# Side-chain recognition between a nanobody and PhoU

The target is the phosphate-specific transport system accessory protein PhoU from Methylococcus: MNQVTEGHSIRRYDGELRELHYKVLEMGTLVLTQVKEAVRSLKTGDVSLAAEIIEEDDQVDDLEVEADTEVVAQFARRCPKGSDLRLVMALSKAITDLERVGDEAVKIASCVERLYAVPADYPAEVPRNQVLVLADLVVKRFESALRIVDSWEAEQAQQFIASQREVSERFQQTLGGLMDNGGSDAGGANRAVNLVLVLKALERIACHAENLAEYVIYQAMGLVIRHHAV

The starting binder is a 115-residue nanobody: QVQLQESGGGLVQAGGSLRLSCAVSGIRFEPYPFYWYRQAPGKQRELVAIILDVDIPRYADSAKGRFTISRDNTKNTVYLQMDNLKPEDTAVYYCNARRLRRKYWGQGTQVTVSS

The predicted pose of the binder on its target:
Amino acid sequence: MNQVTEGHSIRRYDGELRELHYKVLEMGTLVLTQVKEAVRSLKTGDVSLAAEIIEEDDQVDDLEVEADTEVVAQFARRCPKGSDLRLVMALSKAITDLERVGDEAVKIASCVERLYAVPADYPAEVPRNQVLVLADLVVKRFESALRIVDSWEAEQAQQFIASQREVSERFQQTLGGLMDNGGSDAGGANRAVNLVLVLKALERIACHAENLAEYVIYQAMGLVIRHHAV
Amino acid sequence: QVQLQESGGGLVQAGGSLRLSCAVSGIRFEPYPFYWYRQAPGKQRELVAIILDVDIPRYADSAKGRFTISRDNTKNTVYLQMDNLKPEDTAVYYCNARRLRRKYWGQGTQVTVSS
């Protein structure tokens, strides 16, 4: 009655299921790059880089459509059952979360454009650095989530989820610090709002990373997904 | 200007080993996935190996167990260690960096495996 020993789901897949899994990983790595570059654009004030990230989002959407098309093809060709069906469903859900992370990277880049549009709006060093510390943590969390999607090991996913509480606490502490700074730095309501928006985008990315790990667990456990409790 | 420069190719006897290198400049190395492709005479270019940003390698079936892809972010260099080489491995090997619409190719390095 172990977590994920049945079928060794990735190792036993035919070439088409392995290709879908790899396509999801390729999409995930591309989205990770978008997040890293968005964070770097905040760190360096590189508005050109921020604009590039925003422009490239159409291509992330194209990868989502391509991956969704392969999901539909898996159902049509294979009629998957049991653990294979759960894997295709988990990968389909992962595609959606990855596209959402790409959207959050665009939101961060948009904030950078606003923050660095005019020198009067440039973020103050201390609040920006507080956000960047969290950004580094979120990038590492998303990297780890992608490694879990690659390995597809439920025990690794359980360990990842167990550490999520620390991440959530650090978000709350940083948000509290930004909000308690008298409502703004020296005349910088635009600066404060955009930094909070970046923080919220980072929080959502961390939530999507957790969702990826949860899909691995749900695939392994054979759970019936009925989460409409009121 | 983005440059990918392959090196380490050459002539080797069957059963031998080669280590290919791909030195990358003109882009930030760390966030990019890197690819090795090869093209034998008269054949289509085929994927050999991939190394993702998170250091996750993937291999074509023909390379699995014999080839090892790796990356060194401090040297901005991607490697392909090729062991137990066979005459079928004779090809021009290309390094590739790819992000969405932007694709960067190296010039290729010739690997020739004699019987």
């Amino acid at each position: 009655m172990n977590q994920v020993t049945e079928g060794h789901s990735i190792r036993r897949y035919d070439g088409e299921l392995r290709e879908l899994h790899y396509k999801v990983l390729e999409m995930g790595t591309l989205v990770l790059t978008q997040v890293k570059e968005a964070v770097r654009s905040l760190k360096t004030g590189d508005v050109s880089l921020a604009a590039e990230i925003i422009e490239e989002d159409d291509q992330v959407d194209d990868l989502e459509v391509e991956a969704d098309t392969e999901v539909v093809a898996q159902f049509a060709r294979r009629c998957p059952k049991g653990s294979d069906l759960r894997l295709v469903m988990a990968l389909s859900k992962a595609i959606t979360d990855l596209e959402r992370v790409g959207d959050e990277a665009v939101k961060i880049a948009s904030c950078v454009e606003r923050l660095y549009a005019v020198p009067a709006d440039y973020p103050a060093e201390v609040p920006r650095n507080q956000v960047l510390v969290l950004a580094d943590l979120v990038v590492k969390r998303f990297e780890s989530a992608l490694r879990i999607v690659d390995s597809w090991e439920a025990e690794q996913a359980q360990q990842f989820i167990a550490s999520q509480r620390e991440v959530s606490e650090r978000f709350q502490q940083t948000l509290g610090g930004l909000m308690d700074n008298g409502g703004s730095d020296a005349g910088g309501a635009n600066r404060a709002v955009n930094l909070v928006l970046v923080l919220k985008a980072l929080e959502r990315i961390a939530c999507h990373a957790e969702n990826l790990a949860e899909y691995v667990i749900y695939q392994a456990m054979g759970l019936v997904i009925r989460h409409h409790a009121v | 200007q983005v440059q990918l420069q392959e090196s380490g190719g050459g002539l080797v006897q069957a059963g031998g080993s080669l280590r290919l290198s791909c030195a990358v400049s003109g882009i930030r190395f760390e966030p990019y996935p890197f690819y090795w492709y090869r093209q034998a005479p008269g054949k289509q270019r085929e994927l050999v190996a991939i190394i993702l940003d998170v250091d996750i390698p993937r291999y074509a079936d023909s390379a699995k167990g014999r080839f090892t892809i790796s990356r060194d972010n401090t040297k901005n260099t991607v490697y392909l260690q090729m062991d137990n080489l066979k005459p079928e491995d004779t090809a021009v090997y290309y390094c590739n960096a790819r992000r969405l619409r932007r694709k960067y190719w190296g010039q290729g390095t010739q690997v020739t495996v004699s019987s």

The site lies on target helices, within residues 18–63 and 143–150. Numbering is sequential along each chain, not by an antibody scheme. All structures and effects on binding are computed, not measured. Each step alters the parent, the best binder so far.

## 1. Y35->M and R58->H

Binder Y35 lies in CDR1 and R58 in CDR2; the starting pose is too uncertain to assign them partners. Relative to the parent, the pair weakens the predicted interaction. The pose stays uncertain, and neither substitution can be blamed alone.

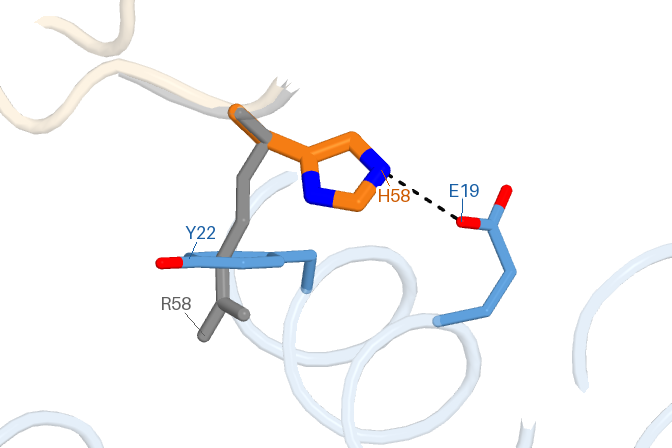
R58->H near target E19 and Y22, with the old binder laid onto the new pose (old side chain gray, new orange, target residues blue). In every panel, a dashed line is a polar contact in that particular model; some don't hold up in repeat predictions, and the text doesn't count them.

## 2. I56->V

Binder I56, in CDR2, has no dependable contacts. Shortening it by one carbon compromises predicted affinity. No reliable pose emerges to explain why.

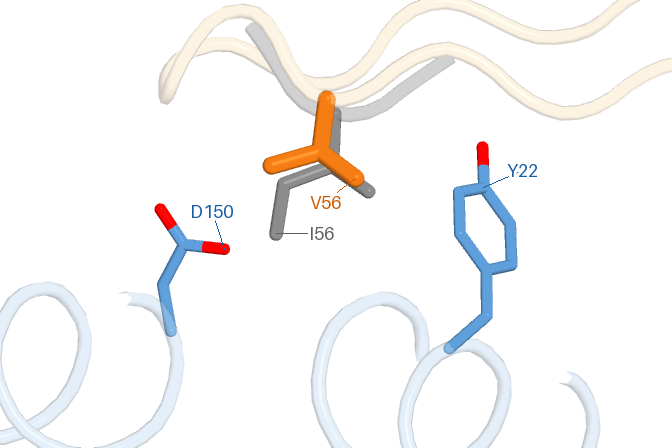
I56->V near target Y22 and D150, with the old binder laid onto the new pose.

## 3. I56->Y

The same isoleucine gives way to an aromatic side chain. Modelled binding is left about as it is. Placement remains unresolved, and the parent is kept.

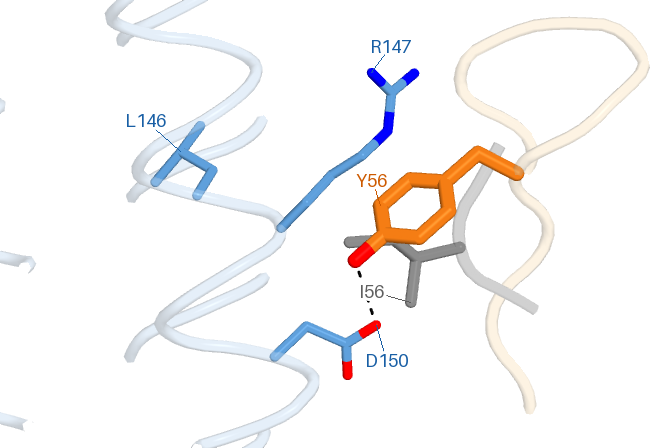
I56->Y with target L146, R147 and D150.

## 4. L52->F

Binder L52, also in CDR2, has no established partners. The computed reading is a probable loss in affinity. Phenylalanine is bulkier, but no trustworthy structure shows whether that matters.

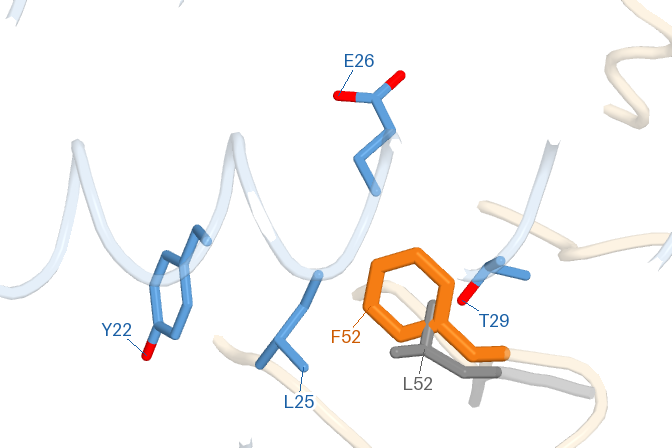
L52->F with target Y22, L25, E26 and T29.

## 5. L100->T

The contacts of binder L100, in CDR3, are likewise unknown. Threonine makes the predicted interaction weaker than the parent's. It offers less nonpolar surface, a tentative explanation while the pose is unsettled.

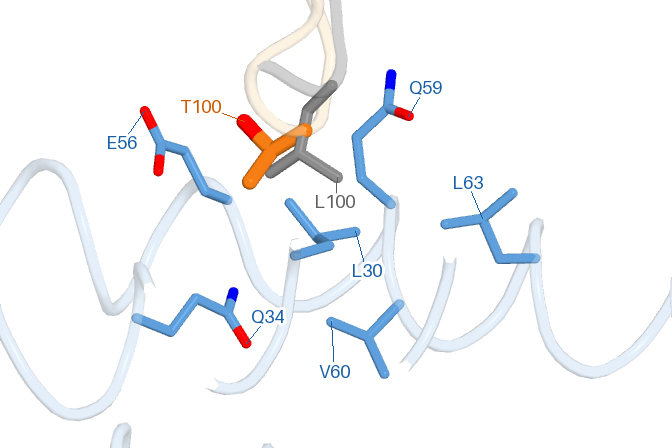
L100->T with target L30, Q34, E56, Q59, V60 and L63.

## 6. Y35->W

Binder Y35, still without assigned partners, receives a larger ring system. The substitution lowers expected affinity. The complex is again too uncertain to supply a reason.

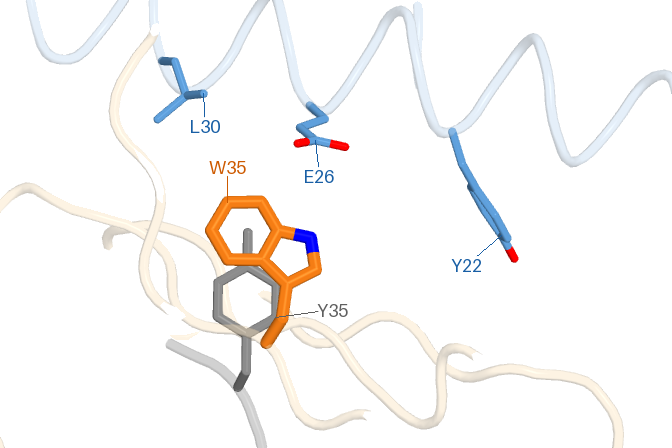
Y35->W with target Y22, E26 and L30.

## 7. P31->S and L100->F

Neither binder P31, in CDR1, nor L100 has reliable contacts. Together, the substitutions greatly strengthen predicted binding, and the variant becomes the parent.

A well-defined pose appears. S31 hydrogen-bonds to target E37, while F100 rests against target L30, Q34, E56, Q59, V60 and L63. The ring plausibly covers this partly nonpolar patch better than leucine, and serine supplies a donor that proline lacks. Their shares of the gain cannot be separated.

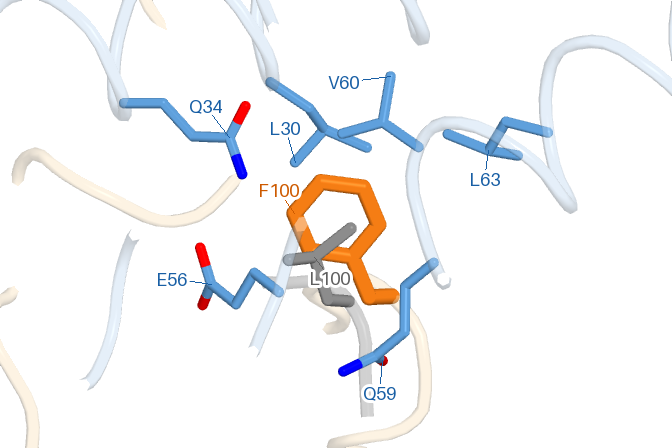
L100->F with target L30, Q34, E56, Q59, V60 and L63.

## 8. D53->F and F100->Y

Binder D53, in CDR2, touches target T33 and forms a salt bridge with K36; F100 occupies the patch just described. The prediction points to a loss in affinity.

F53 contacts target T29 and T33 but forfeits the salt bridge. Y100 keeps its neighbours and adds a hydrogen bond to target Q34, while binder R99 loses one to target T33. Ring bulk at 53 or a partly buried hydroxyl at 100 could be responsible.

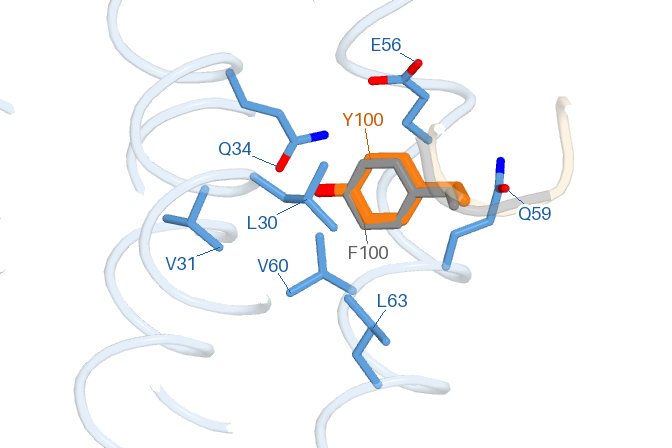
F100->Y with target L30, V31, Q34, E56, Q59, V60 and L63.

## 9. I56->V

In this parent, binder I56 lies against target L25 and D150. Valine makes the modelled interaction far weaker. The pose becomes unreliable, suggesting that the shorter side chain cannot maintain this packing. The direction agrees with step 2.

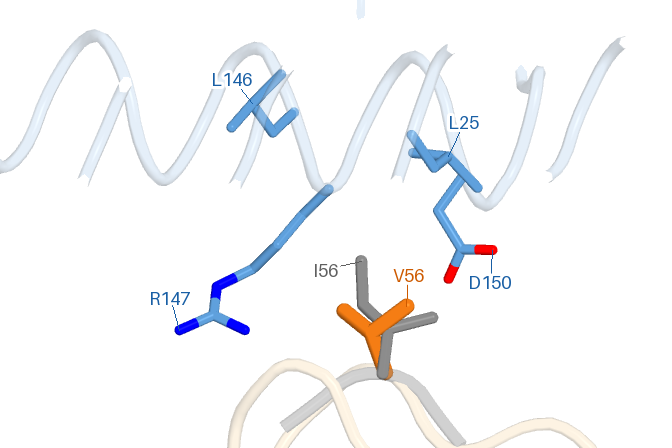
I56->V near target L25, L146, R147 and D150, with the variant laid onto the parent's pose.

## 10. R58->N

Binder R58 touches target Y22 and pairs with the charge of D150. Asparagine essentially spares predicted affinity, and the parent is retained.

N58 keeps the Y22 contact and hydrogen-bonds to target R18. Binder V54 now reaches target T29, and the backbone of binder I56 bonds to target Y22, although the D53 salt bridge to target K36 disappears. These gains may offset the lost ion pairs.

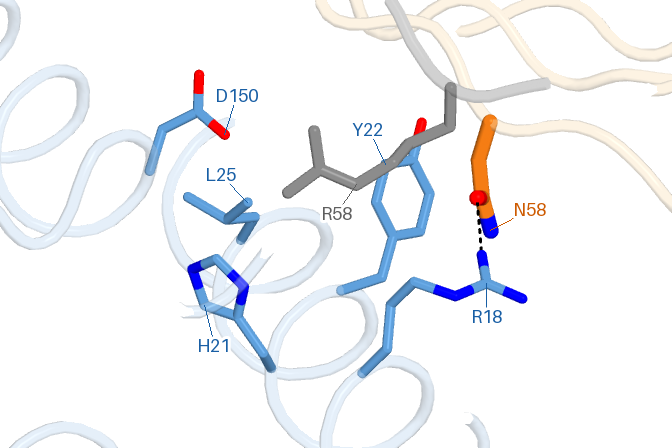
R58->N with target R18, H21, Y22, L25 and D150.

## 11. F100->N

Binder F100 sits among target L30, V60, L63 and their polar neighbours. Asparagine sharply weakens computed binding. No dependable pose survives. As with threonine in step 5, a small polar group seems ill suited to covering this patch.

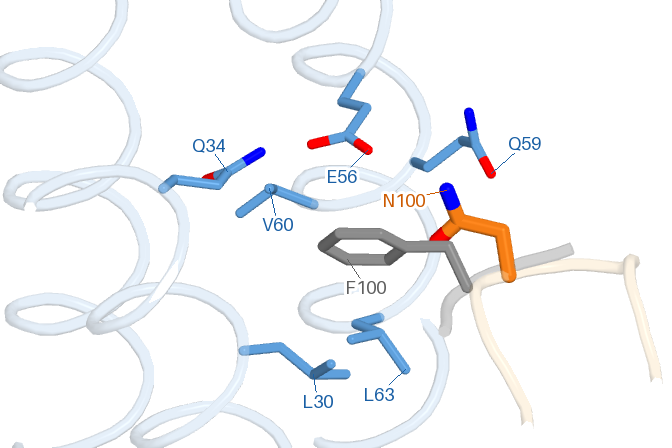
F100->N near target L30, Q34, E56, Q59, V60 and L63, with the variant laid onto the parent's pose.

## 12. R28->K

Binder R28, in CDR1, forms salt bridges with target E37 and E52. The modelled verdict on lysine is a large loss in affinity. The pose turns uncertain even though the charge is conserved. Arginine's longer reach and broad guanidinium group may be needed to engage both carboxylates.

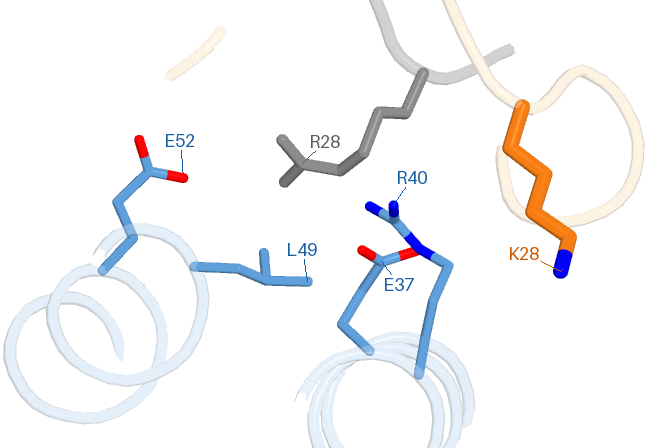
R28->K with target E37, R40, L49 and E52.

## 13. R101->Q

Binder R101, in CDR3, forms salt bridges with target D58 and D62, rests on Q59 and hydrogen-bonds to it through the backbone. Against the parent, glutamine gives a weaker predicted interaction.

The Q59 contacts persist, but both salt bridges vanish, as do the contacts of binder D53 and R99 with target T33. The missing positive charge is the likely cause.

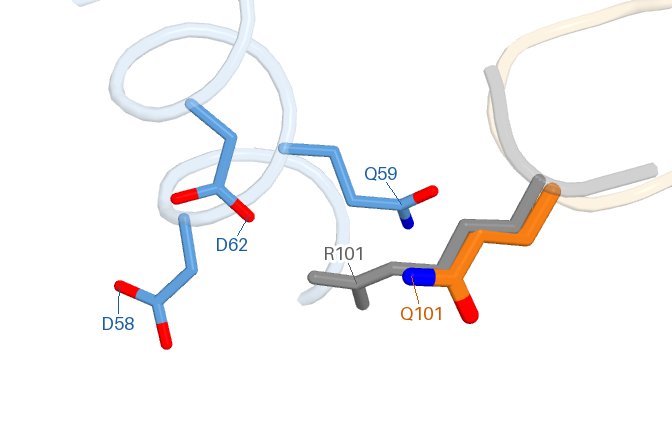
R101->Q with target D58, Q59 and D62.

## 14. R101->H

The same arginine, paired with target D58 and D62, is exchanged for histidine. This severely compromises expected affinity.

Again the Q59 contacts remain and the salt bridges go. Elsewhere, contacts around target T29 and T33 rearrange, binder Y35 loses its hydrogen bond to target E26, and binder D53 its bridge to target K36. Short and mostly neutral, histidine probably cannot serve the two aspartates.

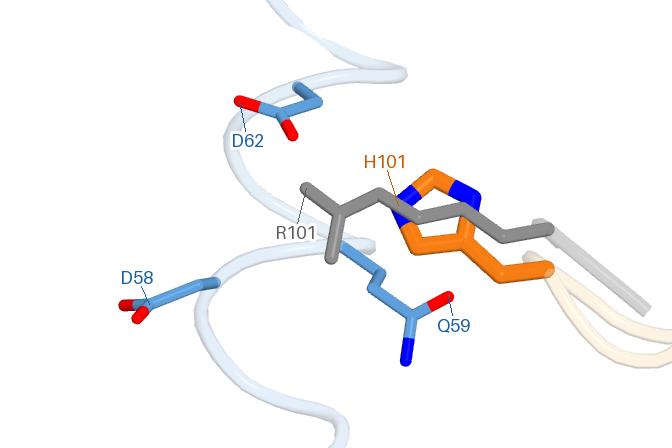
R101->H with target D58, Q59 and D62.

## 15. V54->I

Binder V54, in CDR2, touches target E143 and makes a backbone hydrogen bond to R147. Isoleucine strengthens predicted binding and is carried forward.

I54 preserves both interactions and adds packing against target T29 and R147. The extra carbon likely fills space between helices without disturbing the backbone.

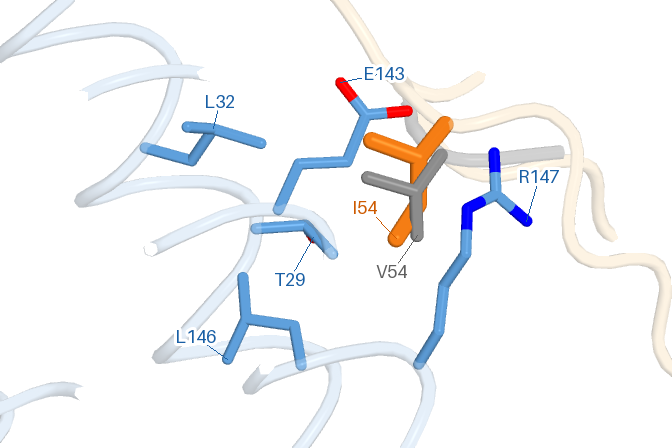
V54->I with target T29, L32, E143, L146 and R147.

## 16. D53->P

In the current parent, binder D53 only touches target T33, with no salt bridge to K36. The prediction for proline is a gain in affinity, and it is kept.

P53 contacts target T29 and T33. Binder S31 and I54 gain packing on target T33 and L32, respectively, and binder R58 hydrogen-bonds to target H21; the bond from binder Y35 to target E26 is lost. Proline may stiffen the loop while replacing an unpaired charge with a compact nonpolar surface. Phenylalanine reached the same threonines in step 8, but is bulkier and came with a second substitution.

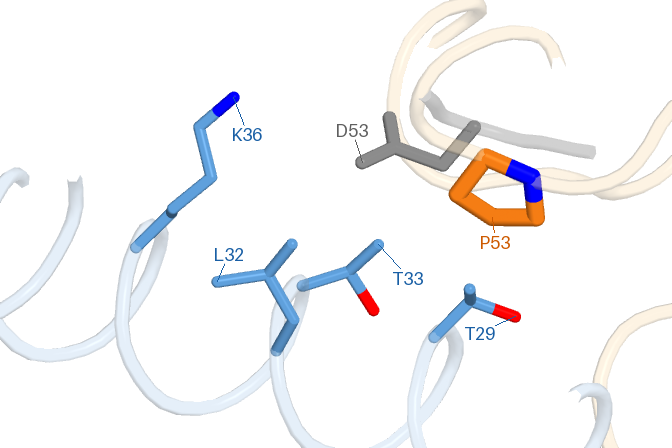
D53->P with target T29, L32, T33 and K36.

## What the target asks of a binder

The best design carries P31->S, D53->P, V54->I and L100->F, and is predicted to bind far better than the start, with a well-defined interface: QVQLQESGGGLVQAGGSLRLSCAVSGIRFESYPFYWYRQAPGKQRELVAIILPIDIPRYADSAKGRFTISRDNTKNTVYLQMDNLKPEDTAVYYCNARRFRRKYWGQGTQVTVSS

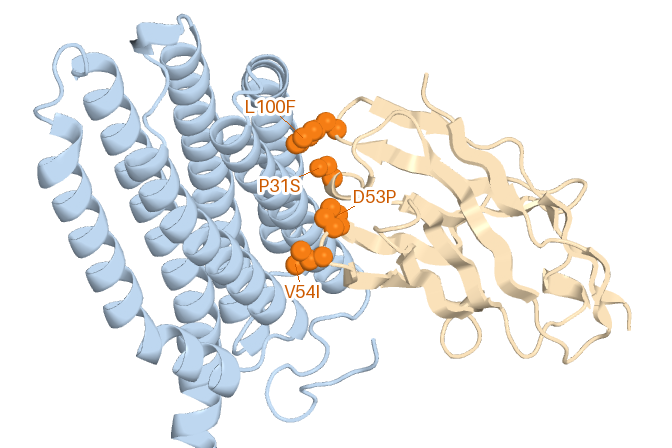
The final complex, with the target pale blue, the binder pale orange and side chains that differ from the start as orange spheres.

The predictions favor close nonpolar packing supported by arginines that each engage two acids. Binder position 100 suits phenylalanine, against target L30, V60 and L63. CDR2 suits aliphatic side chains: L52 against target Y22, L25 and E26, P53 against the two threonines, I54 between T29 and R147, and I56 against D150.

Binder R28 serves target E37 and E52, and binder R101 serves D58 and D62. Binder R99 also pairs with target E37 and E56, and S31 hydrogen-bonds to E37, though neither was tested alone. Position 58 tolerates asparagine.

The predictions disfavor small polar residues at binder position 100, valine at 56, lysine at 28, and glutamine or histidine at 101. Larger rings at 35 and 52 also fare worse, though only in a parent whose pose was uncertain.